# A nanobody against a bacterial bacilliredoxin

The target was a bacterial bacilliredoxin of the BrxA/BrxB family.

Target sequence: MQTFRYNPMAVQPMREELTRLGFEELLTPDDVDRALDEPRGTLLMVVNSVCGCSAGAARPGVRLALQHATRPDRLVTVFAGMEVDATDRARSRFTGYAPSSPQIALFKNGQLVHMLERGDIQGRSADAVAVELRSAFDKHCGPVAVG

Starting nanobody: QVQLQESGGGLVQAGGSLRLSCAASGSSISDYAMGWYRQAPGKEREFVAGISDIGITAYADSVKGRFTISRDNAKNTVYLQMNSLKPEDTAVYYCAVDRQDIILDSGYVDSPAVYWGQGTQVTVSS

Folding the sequences together gives this model.
């Protein structure tokens, strides 16, 4: 496997767009396994990237969606093209989906329950992405039924 | 359907420079990441440099500081400026684009969404 990375200074603001929202950066395959092997709860994973649709739609769409009252329990991210091995590990858990950048995955109780691939994000506004994410949060992240 | 044509290769002495061009036709490349790969005889194709649709660049460690990738979307063209060339840079250089933006993520190149140029030979003599 060839390893390449972007200039770390150039990508740092893109990382911070997510980390300031509470996202934990997963830097290694072991980090990914620890996050995704958790047997309970909901987890949003963003495959962050340097492309224009990440900047214009995915990251701002996630920011808008997280203003919603119903939201995932955990927020994690990998950076495609920087943490290559962690990104590959995360994508191995996106059962039924080919790699693309960016990606936004929602897990519930360790199972993938919603996916936005590049094709679902490219050409859409941040507001449109947020509407879809908010709908997925309502469906999967709502209050646990008592009893 | 995008078509890519590389040019600018040739024979150059060690320490010299070359500028490769990759002209795209059939579709605009302005919304997509572009990459340069190379393949030496008997070796696997390897990533050299990449540039995102918004101009963020990445380089293989072996070329960092010596090669510069750039794009001119008005001309639908991507460039690779290669300075301080070494004999180990001898290879066929390929331009690539994909519509899923995955070639820059991990060097993953076996997707049917990746379009390749024909390649241009660069030979660096000692």
């Amino acid at each position: 496997m060839q390893t390449f990375r972007y200039n770390p200074m150039a990508v740092q603001p893109m990382r911070e767009e997510l980390t300031r929202l509470g996202f934990e950066e997963l830097l290694t395959p072991d980090d990914v396994d620890r996050a995704l092997d958790e047997p309970r709860g909901t987890l949003l994973m963003v495959v962050n990237s340097v492309c224009g649709c990440s900047a214009g739609a995915a990251r701002p769409g996630v920011r808008l969606a997280l203003q919603h009252a119903t939201r995932p329990d955990r927020l994690v991210t990998v950076f495609a093209g920087m943490e290559v091995d962690a990104t590959d590990r995360a994508r191995s858990r996106f059962t039924g989906y080919a790699p693309s950048s960016p990606q936004i995955a929602l897990f519930k109780n360790g199972q993938l329950v919603h996916m936005l691939e590049r094709g679902d994000i490219q050409g859409r506004s941040a507001d449109a992405v947020a509407v879809e994410l908010r709908s997925a949060f309502d469906k999967h992240c709502g209050p646990v039924a008592v009893g | 359907q995008v078509q890519l044509q590389e040019s600018g290769g040739g024979l150059v002495q060690a320490g010299g420079s070359l500028r490769l061009s990759c002209a795209a036709s059939g579709s605009s490349i302005s919304d997509y990441a572009m990459g340069w790969y190379r393949q030496a005889p008997g070796k696997e194709r390897e990533f050299v440099a990449g540039i995102s649709d918004i101009g963020i660049t990445a380089y293989a460690d072996s070329v960092k500081g010596r090669f510069t990738i750039s794009r001119d979307n008005a001309k639908n063209t991507v460039y690779l400026q290669m300075n301080s060339l070494k004999p180990e840079d001898t290879a066929v250089y390929y331009c690539a684009v994909d519509r899923q933006d995955i070639i820059l993520d991990s060097g993953y190149v076996d997707s049917p969404a990746v379009y390749w140029g024909q390649g241009t030979q660069v030979t660096v003599s000692s």

The site combined a hydrophobic patch around the target's Phe4, Tyr6 and Val50, the neighbouring Cys51 and Gly52, a loop from Pro99 to Ser101, and two arginines, Arg91 and Arg118. Numbering runs sequentially along each chain, without an antibody scheme. All structures and outcomes were computed, and none was confirmed by experiment. Each mutant was built on and compared with the incumbent, the best design so far, and its substitutions were kept only if it improved on that design.

## The edges of the site and the hydrophobic patch

When valine was introduced in place of the binder's Thr57, predicted binding held steady. Both side chains only grazed the target's Tyr6 and Asn7, so the CDR2 hydroxyl apparently mattered little.

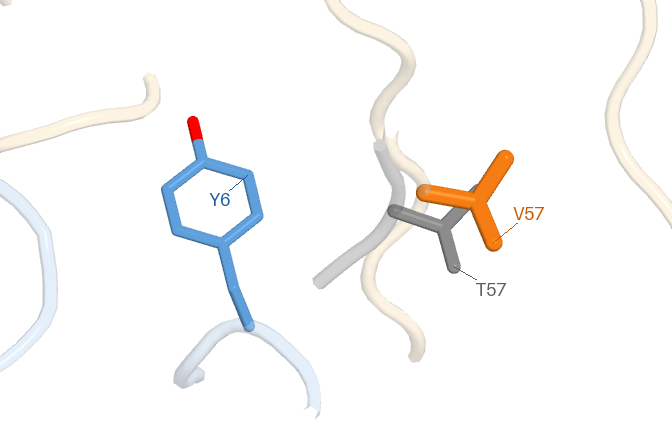
Valine in place of Thr57 near the target's Tyr6, with the old side chain gray, the new one orange and target residues blue. The close-ups each come from a single predicted structure, whose polar contacts are dashed; the text goes by what most predictions agree on, which may be fewer bonds.

The predicted outcome for serine in place of Tyr32 with threonine in place of Asp101 was a large loss, with no reliable pose. In the binder, Asp101 had formed a salt bridge with the target's Arg118, while Tyr32 had brushed Arg118 and Gln122. Removing that charge pair was a plausible cause, but the substitutions were not separated.

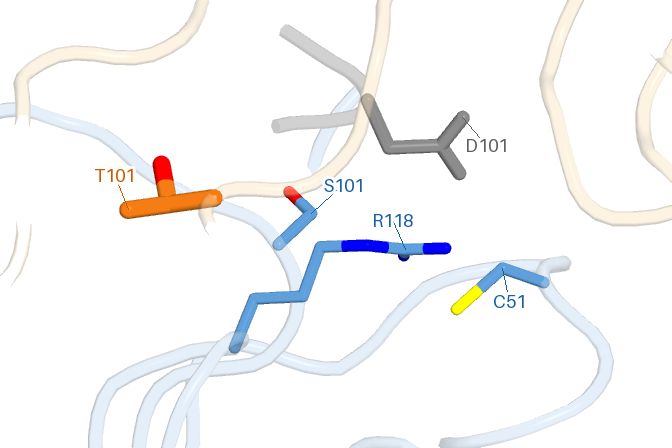
Threonine in place of Asp101, laid onto the earlier pose, with the target's Cys51, Ser101 and Arg118.

Tyrosine in place of Ile102 kept modelled binding steady. This CDR3 isoleucine had packed against the target's Pro99 and Ser100. The tyrosine found no lasting contact, but the binder's Tyr108 moved onto Pro99, perhaps compensating.

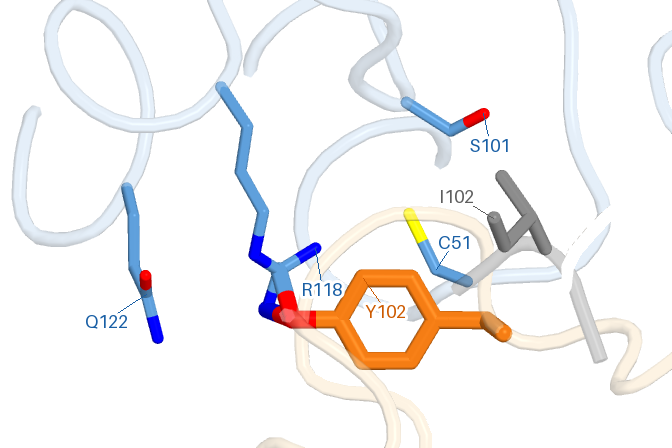
Tyrosine in place of Ile102, the old binder laid onto the new pose, with the target's Ser101, Arg118 and Gln122.

With serine in place of Ile56 and phenylalanine in place of Leu104, predicted binding declined sharply and no dependable pose emerged. The isoleucine had covered the target's Tyr6, Met14 and Val50, and the leucine its Phe4 and Tyr6. Serine may have left this patch exposed, or the ring may have crowded it.

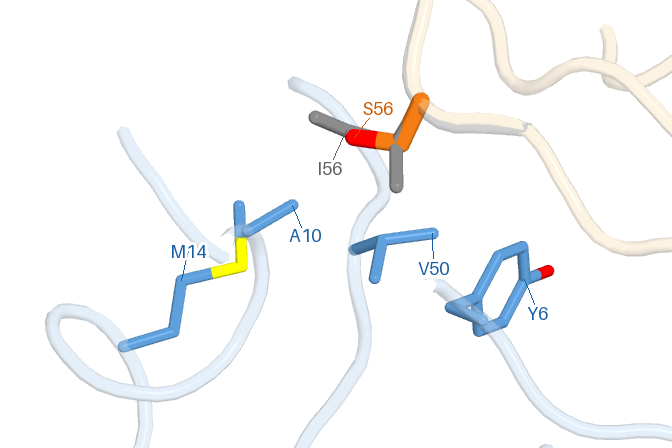
Serine in place of Ile56, laid onto the earlier pose, with the target's Tyr6, Ala10, Met14 and Val50.

## CDR3 along the Pro99 loop and Arg91

The computed outcome for asparagine in place of Gln100 was a gain, and this mutant became the incumbent. Like glutamine, asparagine packed against the target's Ser100 and paired backbones with Ser101, but it added a hydrogen bond to the Pro99 backbone. One methylene fewer apparently put the amide at a suitable distance.

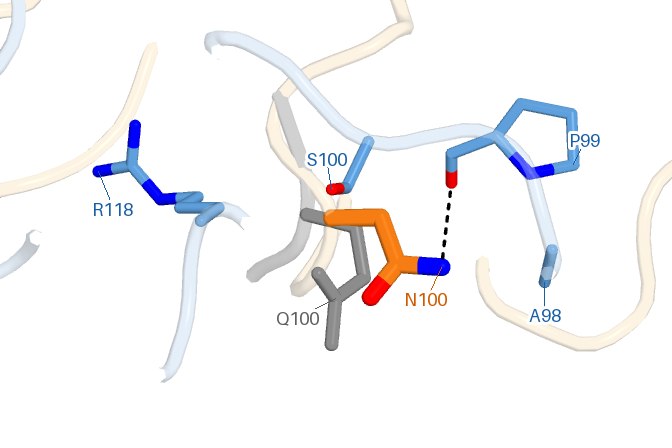
Asparagine in place of Gln100, with the target's Pro99, Ser100 and Arg118.

Tyrosine in place of Ile102 with valine in place of Asp105 lowered predicted binding. The aspartate had formed a salt bridge with the target's Arg91, hydrogen-bonded to Gly81 and Ser101, and packed against Ala80. Valine offered only packing against Tyr6 and Gly81, while tyrosine kept Pro99 but lost Ser100. Since the tyrosine had been tolerated earlier, the missing polar contacts were the likelier cause.

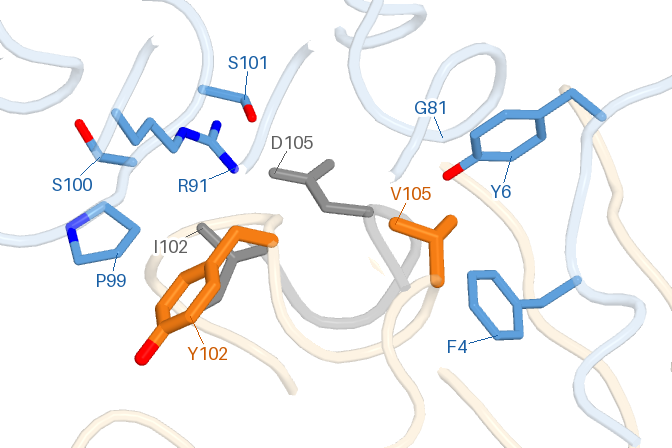
Valine in place of Asp105 and tyrosine in place of Ile102, with the target's Gly81, Arg91 and Pro99.

When leucine went in place of Tyr32 and glutamine in place of Asp105, expected binding held steady. Leucine made no persistent contact. Glutamine shed most of the aspartate's contacts but hydrogen-bonded to the target's Arg91, suggesting that an uncharged polar partner could serve.

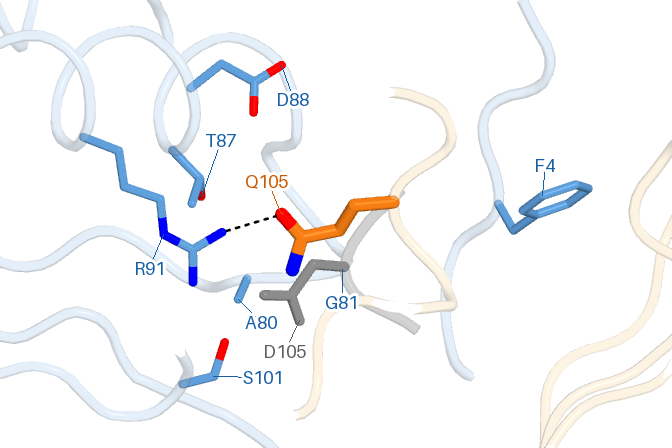
Glutamine in place of Asp105, with the target's Gly81, Asp88 and Arg91.

Glutamate in place of Asp105 with leucine in place of Ser106 was a predicted wash. The longer acid preserved the salt bridge to the target's Arg91 and the packing on Ala80. Leucine reached Met1, where serine had only skimmed Phe4 and Val84, without net benefit.

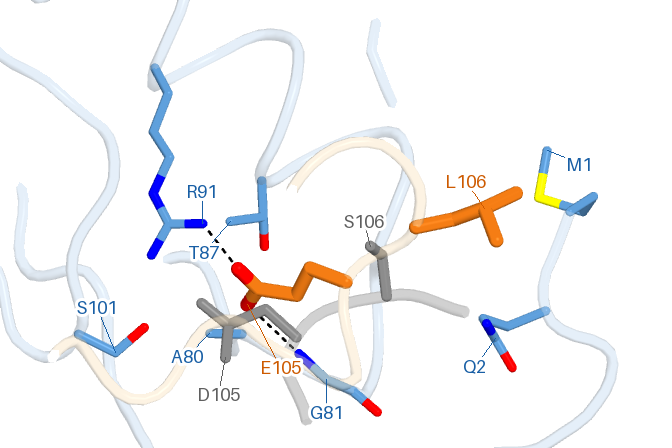
Glutamate in place of Asp105 and leucine in place of Ser106, with the target's Met1, Ala80 and Arg91.

## The Cys51 region and its flanks

Serine in place of Tyr32 with tyrosine in place of Asp53 greatly lowered predicted binding and left the pose uncertain. The binder's Asp53 had rested against the target's Cys51 and hydrogen-bonded to the Gly52 backbone, an arrangement a bulky ring might not fit. However, this serine had also appeared in an earlier large loss and could have contributed.

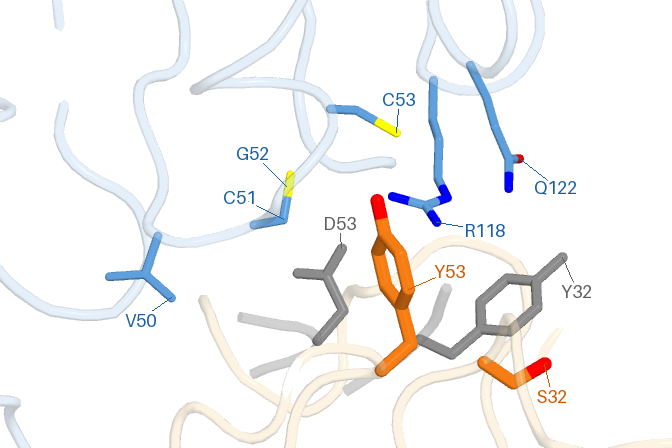
Tyrosine in place of Asp53 and serine in place of Tyr32, with the target's Cys51, Gly52 and Arg118.

With serine in place of Thr57 and alanine in place of Leu104, modelled binding stayed level. Position 57 remained peripheral. Leucine had packed against the target's Tyr6 and bonded to it through the backbone, whereas alanine touched Phe4. A large side chain seemed unnecessary here.

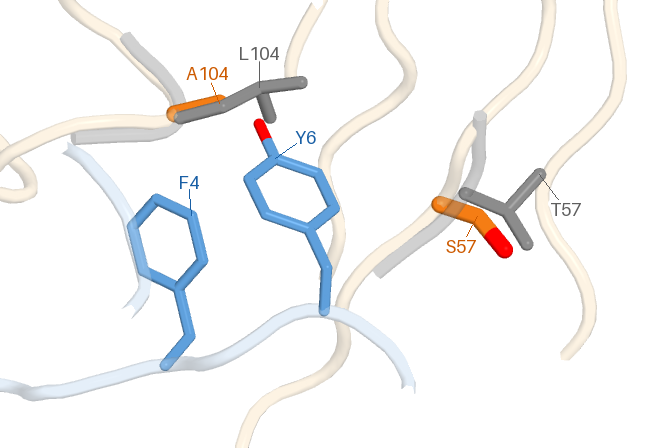
Alanine in place of Leu104 and serine in place of Thr57, with the target's Phe4 and Tyr6.

The predicted outcome for glutamate in place of Asp53 was a large loss. Glutamate retained the contact with the target's Cys51 and the hydrogen bond to Gly52, even adding packing on Gly52. The contacts did not explain the drop, though the extra length may have strained the fit.

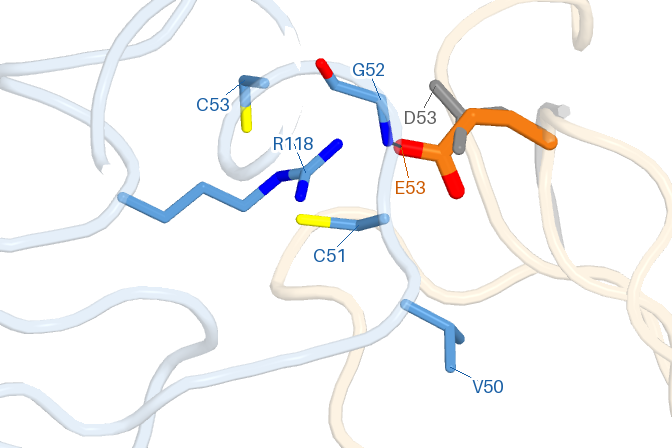
Glutamate in place of Asp53, with the target's Val50, Cys51 and Gly52.

Threonine in place of Asp31 lowered computed binding. This CDR1 position kept its backbone hydrogen bond to the target's Arg118 and gained bonds to Gln122. Those additions could not account for a loss, but removing negative charge near the arginine might have.

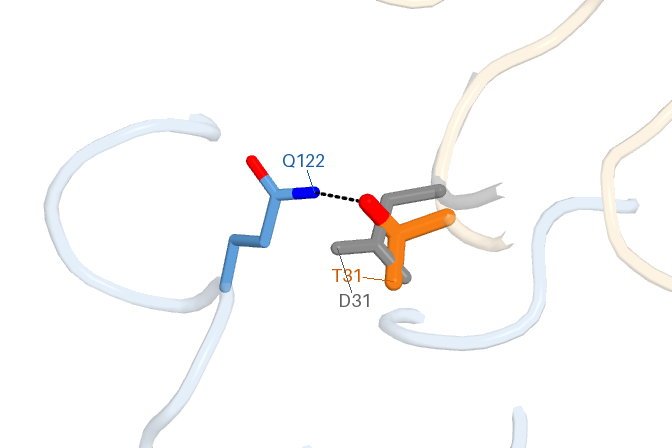
Threonine in place of Asp31, with the target's Gln122.

## The target's N-terminal stretch and nearby loops

When alanine was introduced in place of Ser52 and aspartate in place of Gly107, predicted binding improved, and both were carried forward. Alanine, like serine, only brushed the target's Val50. Glycine had hardly touched Phe4, whereas aspartate formed a salt bridge with Arg5, and the binder's Tyr32 engaged Arg118 and Gln122. The new charge pair was a plausible contributor, though neither substitution was tested alone.

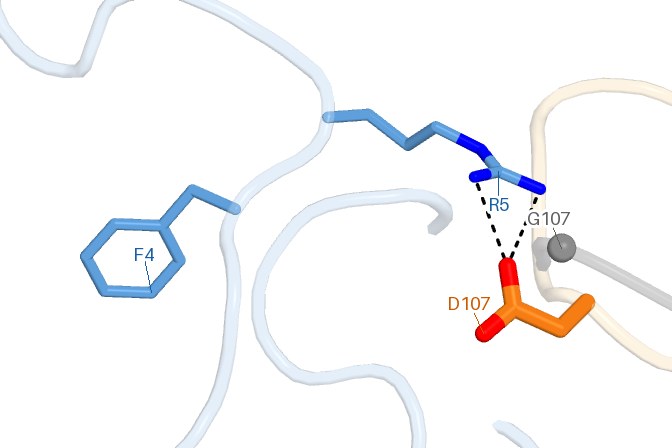
Aspartate in place of Gly107, with the target's Phe4 and Arg5.

Phenylalanine in place of Ile103 brought a large predicted loss. Both residues made only glancing contact with the target's Arg5, yet the binder's Tyr32 lost its hold on Arg118 and Gln122. The ring may have acted indirectly by reshaping CDR3.

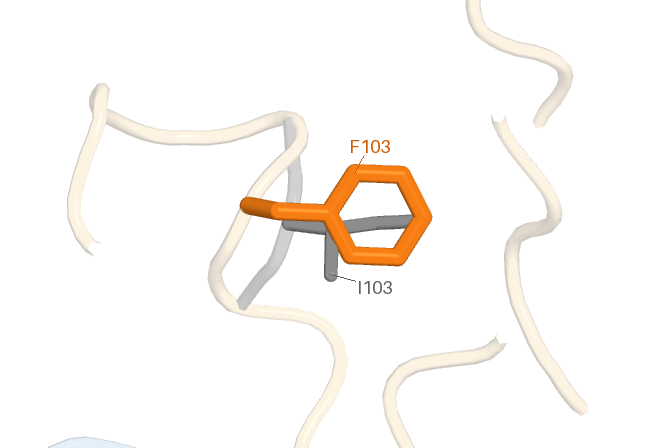
Phenylalanine in place of Ile103, with no target residue close enough to draw.

Glutamate in place of Asp53, tried on this newer incumbent, lowered predicted binding. Contacts with the target's Cys51 and Gly52 persisted, while the binder's Leu104 lost a backbone bond to Arg5. Two losses with the charge unchanged pointed to a preference for the shorter side chain.

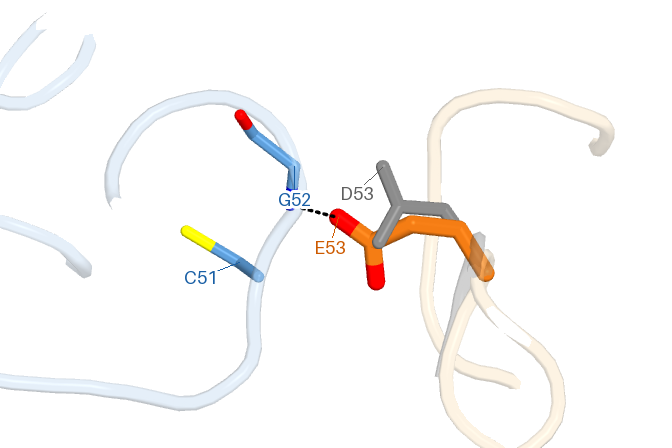
Glutamate in place of Asp53, with the target's Cys51 and Gly52.

With aspartate in place of Asn100, modelled binding declined steeply. Backbone pairing with the target's Ser101 survived, but the hydrogen bond to Pro99 and the packing on Ser100 vanished. A carboxylate cannot donate a hydrogen bond to a backbone carbonyl as an amide can, which probably explained the difference.

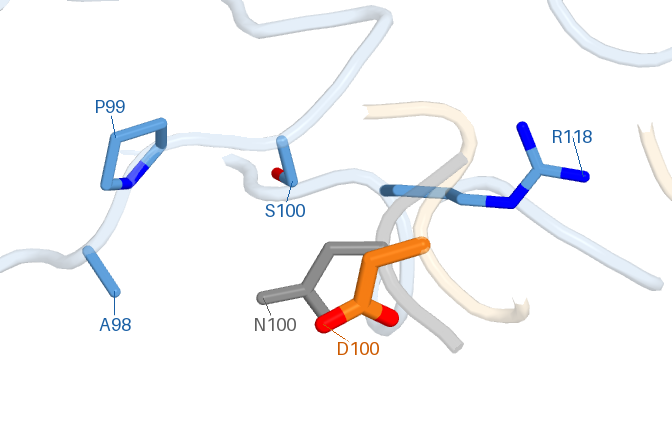
Aspartate in place of Asn100, with the target's Pro99, Ser100 and Arg118.

The predicted outcome for glycine in place of Leu104 with serine in place of Asp107 was a gain, giving a new incumbent. The pose shifted, and both new residues touched the target only lightly, giving up the packing on Tyr6 and the bonds to Arg5. Instead, the binder's Phe47 settled on Phe4, Ala52 on Tyr6 and Ile56 on Ala10. A slimmer CDR3 may have let the framework and CDR2 seat better.

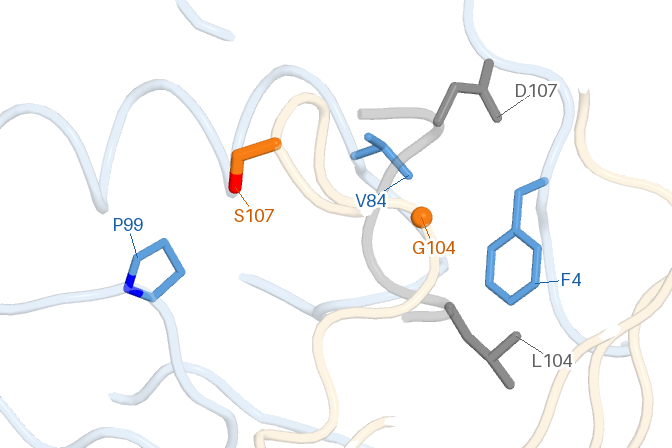
Glycine in place of Leu104 and serine in place of Asp107, the old binder laid onto the new pose, with the target's Phe4, Val84 and Pro99.

Methionine in place of Ile102 with tyrosine in place of Ser107 greatly lowered expected binding. Methionine kept the target's Pro99 and Ser100 and also reached Arg91, while tyrosine found no stable partner. The binder's Ala52, Asp101 and Ile103 lost contacts with Tyr6, Ser49 and Phe4, respectively, suggesting that one or both substitutions disturbed the seating.

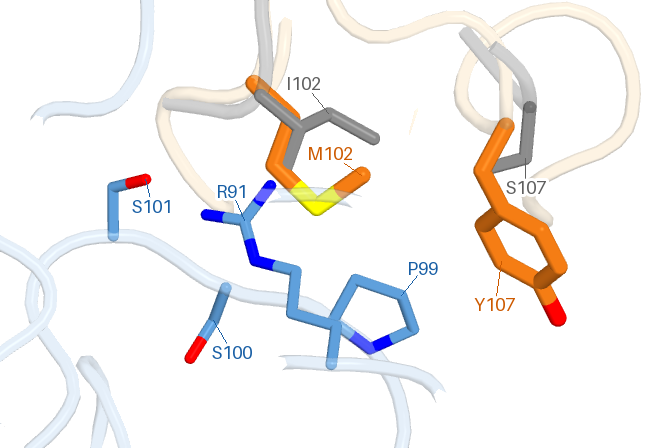
Methionine in place of Ile102 and tyrosine in place of Ser107, with the target's Arg91, Pro99 and Ser100.

## What the target wanted from a binder

The best design carried Ala52, Asn100, Gly104 and Ser107. Its predicted binding was far better than the starting nanobody's, and its interface was modelled with confidence.

Best design: QVQLQESGGGLVQAGGSLRLSCAASGSSISDYAMGWYRQAPGKEREFVAGIADIGITAYADSVKGRFTISRDNAKNTVYLQMNSLKPEDTAVYYCAVDRNDIIGDSSYVDSPAVYWGQGTQVTVSS

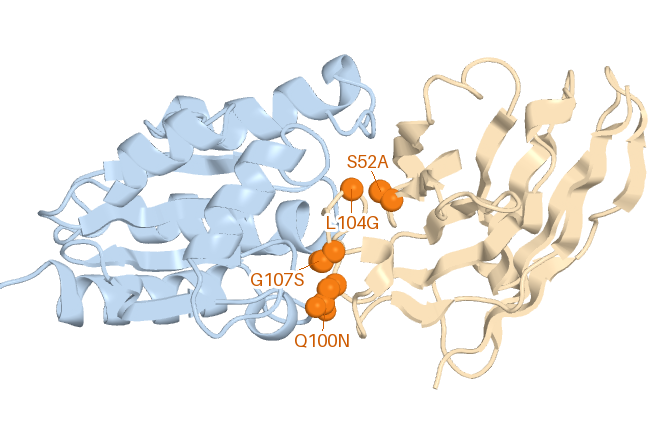
The whole final complex, with the target pale blue, the binder pale orange and side chains that differ from the start as orange spheres.

The predictions favored nonpolar cover for the target's Phe4, Tyr6, Ala10 and Val50, supplied by the binder's Phe47, Ala52, Ile56, Ala58 and Ile103. The clearest preferences were for short polar side chains meeting target backbone: the binder's Asp53 at Gly52 and its Asn100 at Pro99. Beside the latter, the binder's Asp101 bonded to Ser49 and Ser101, and its Ile102 packed against Pro99 and Ser100. The models also favored aspartate at binder position 31 near Arg118, a polar or acidic partner for Arg91 at 105, and, in the final pose, small residues at 104 and 107. Position 57 tolerated conservative changes.

The substitutions to avoid, by these predictions, were glutamate at binder position 53, aspartate at 100, phenylalanine at 103 and threonine at 31. Serine at 32 or 56, tyrosine at 53 or 107, threonine at 101, methionine at 102, phenylalanine at 104 and valine at 105 were suspect only as members of losing pairs. Extra contacts alone did not ensure better predicted binding.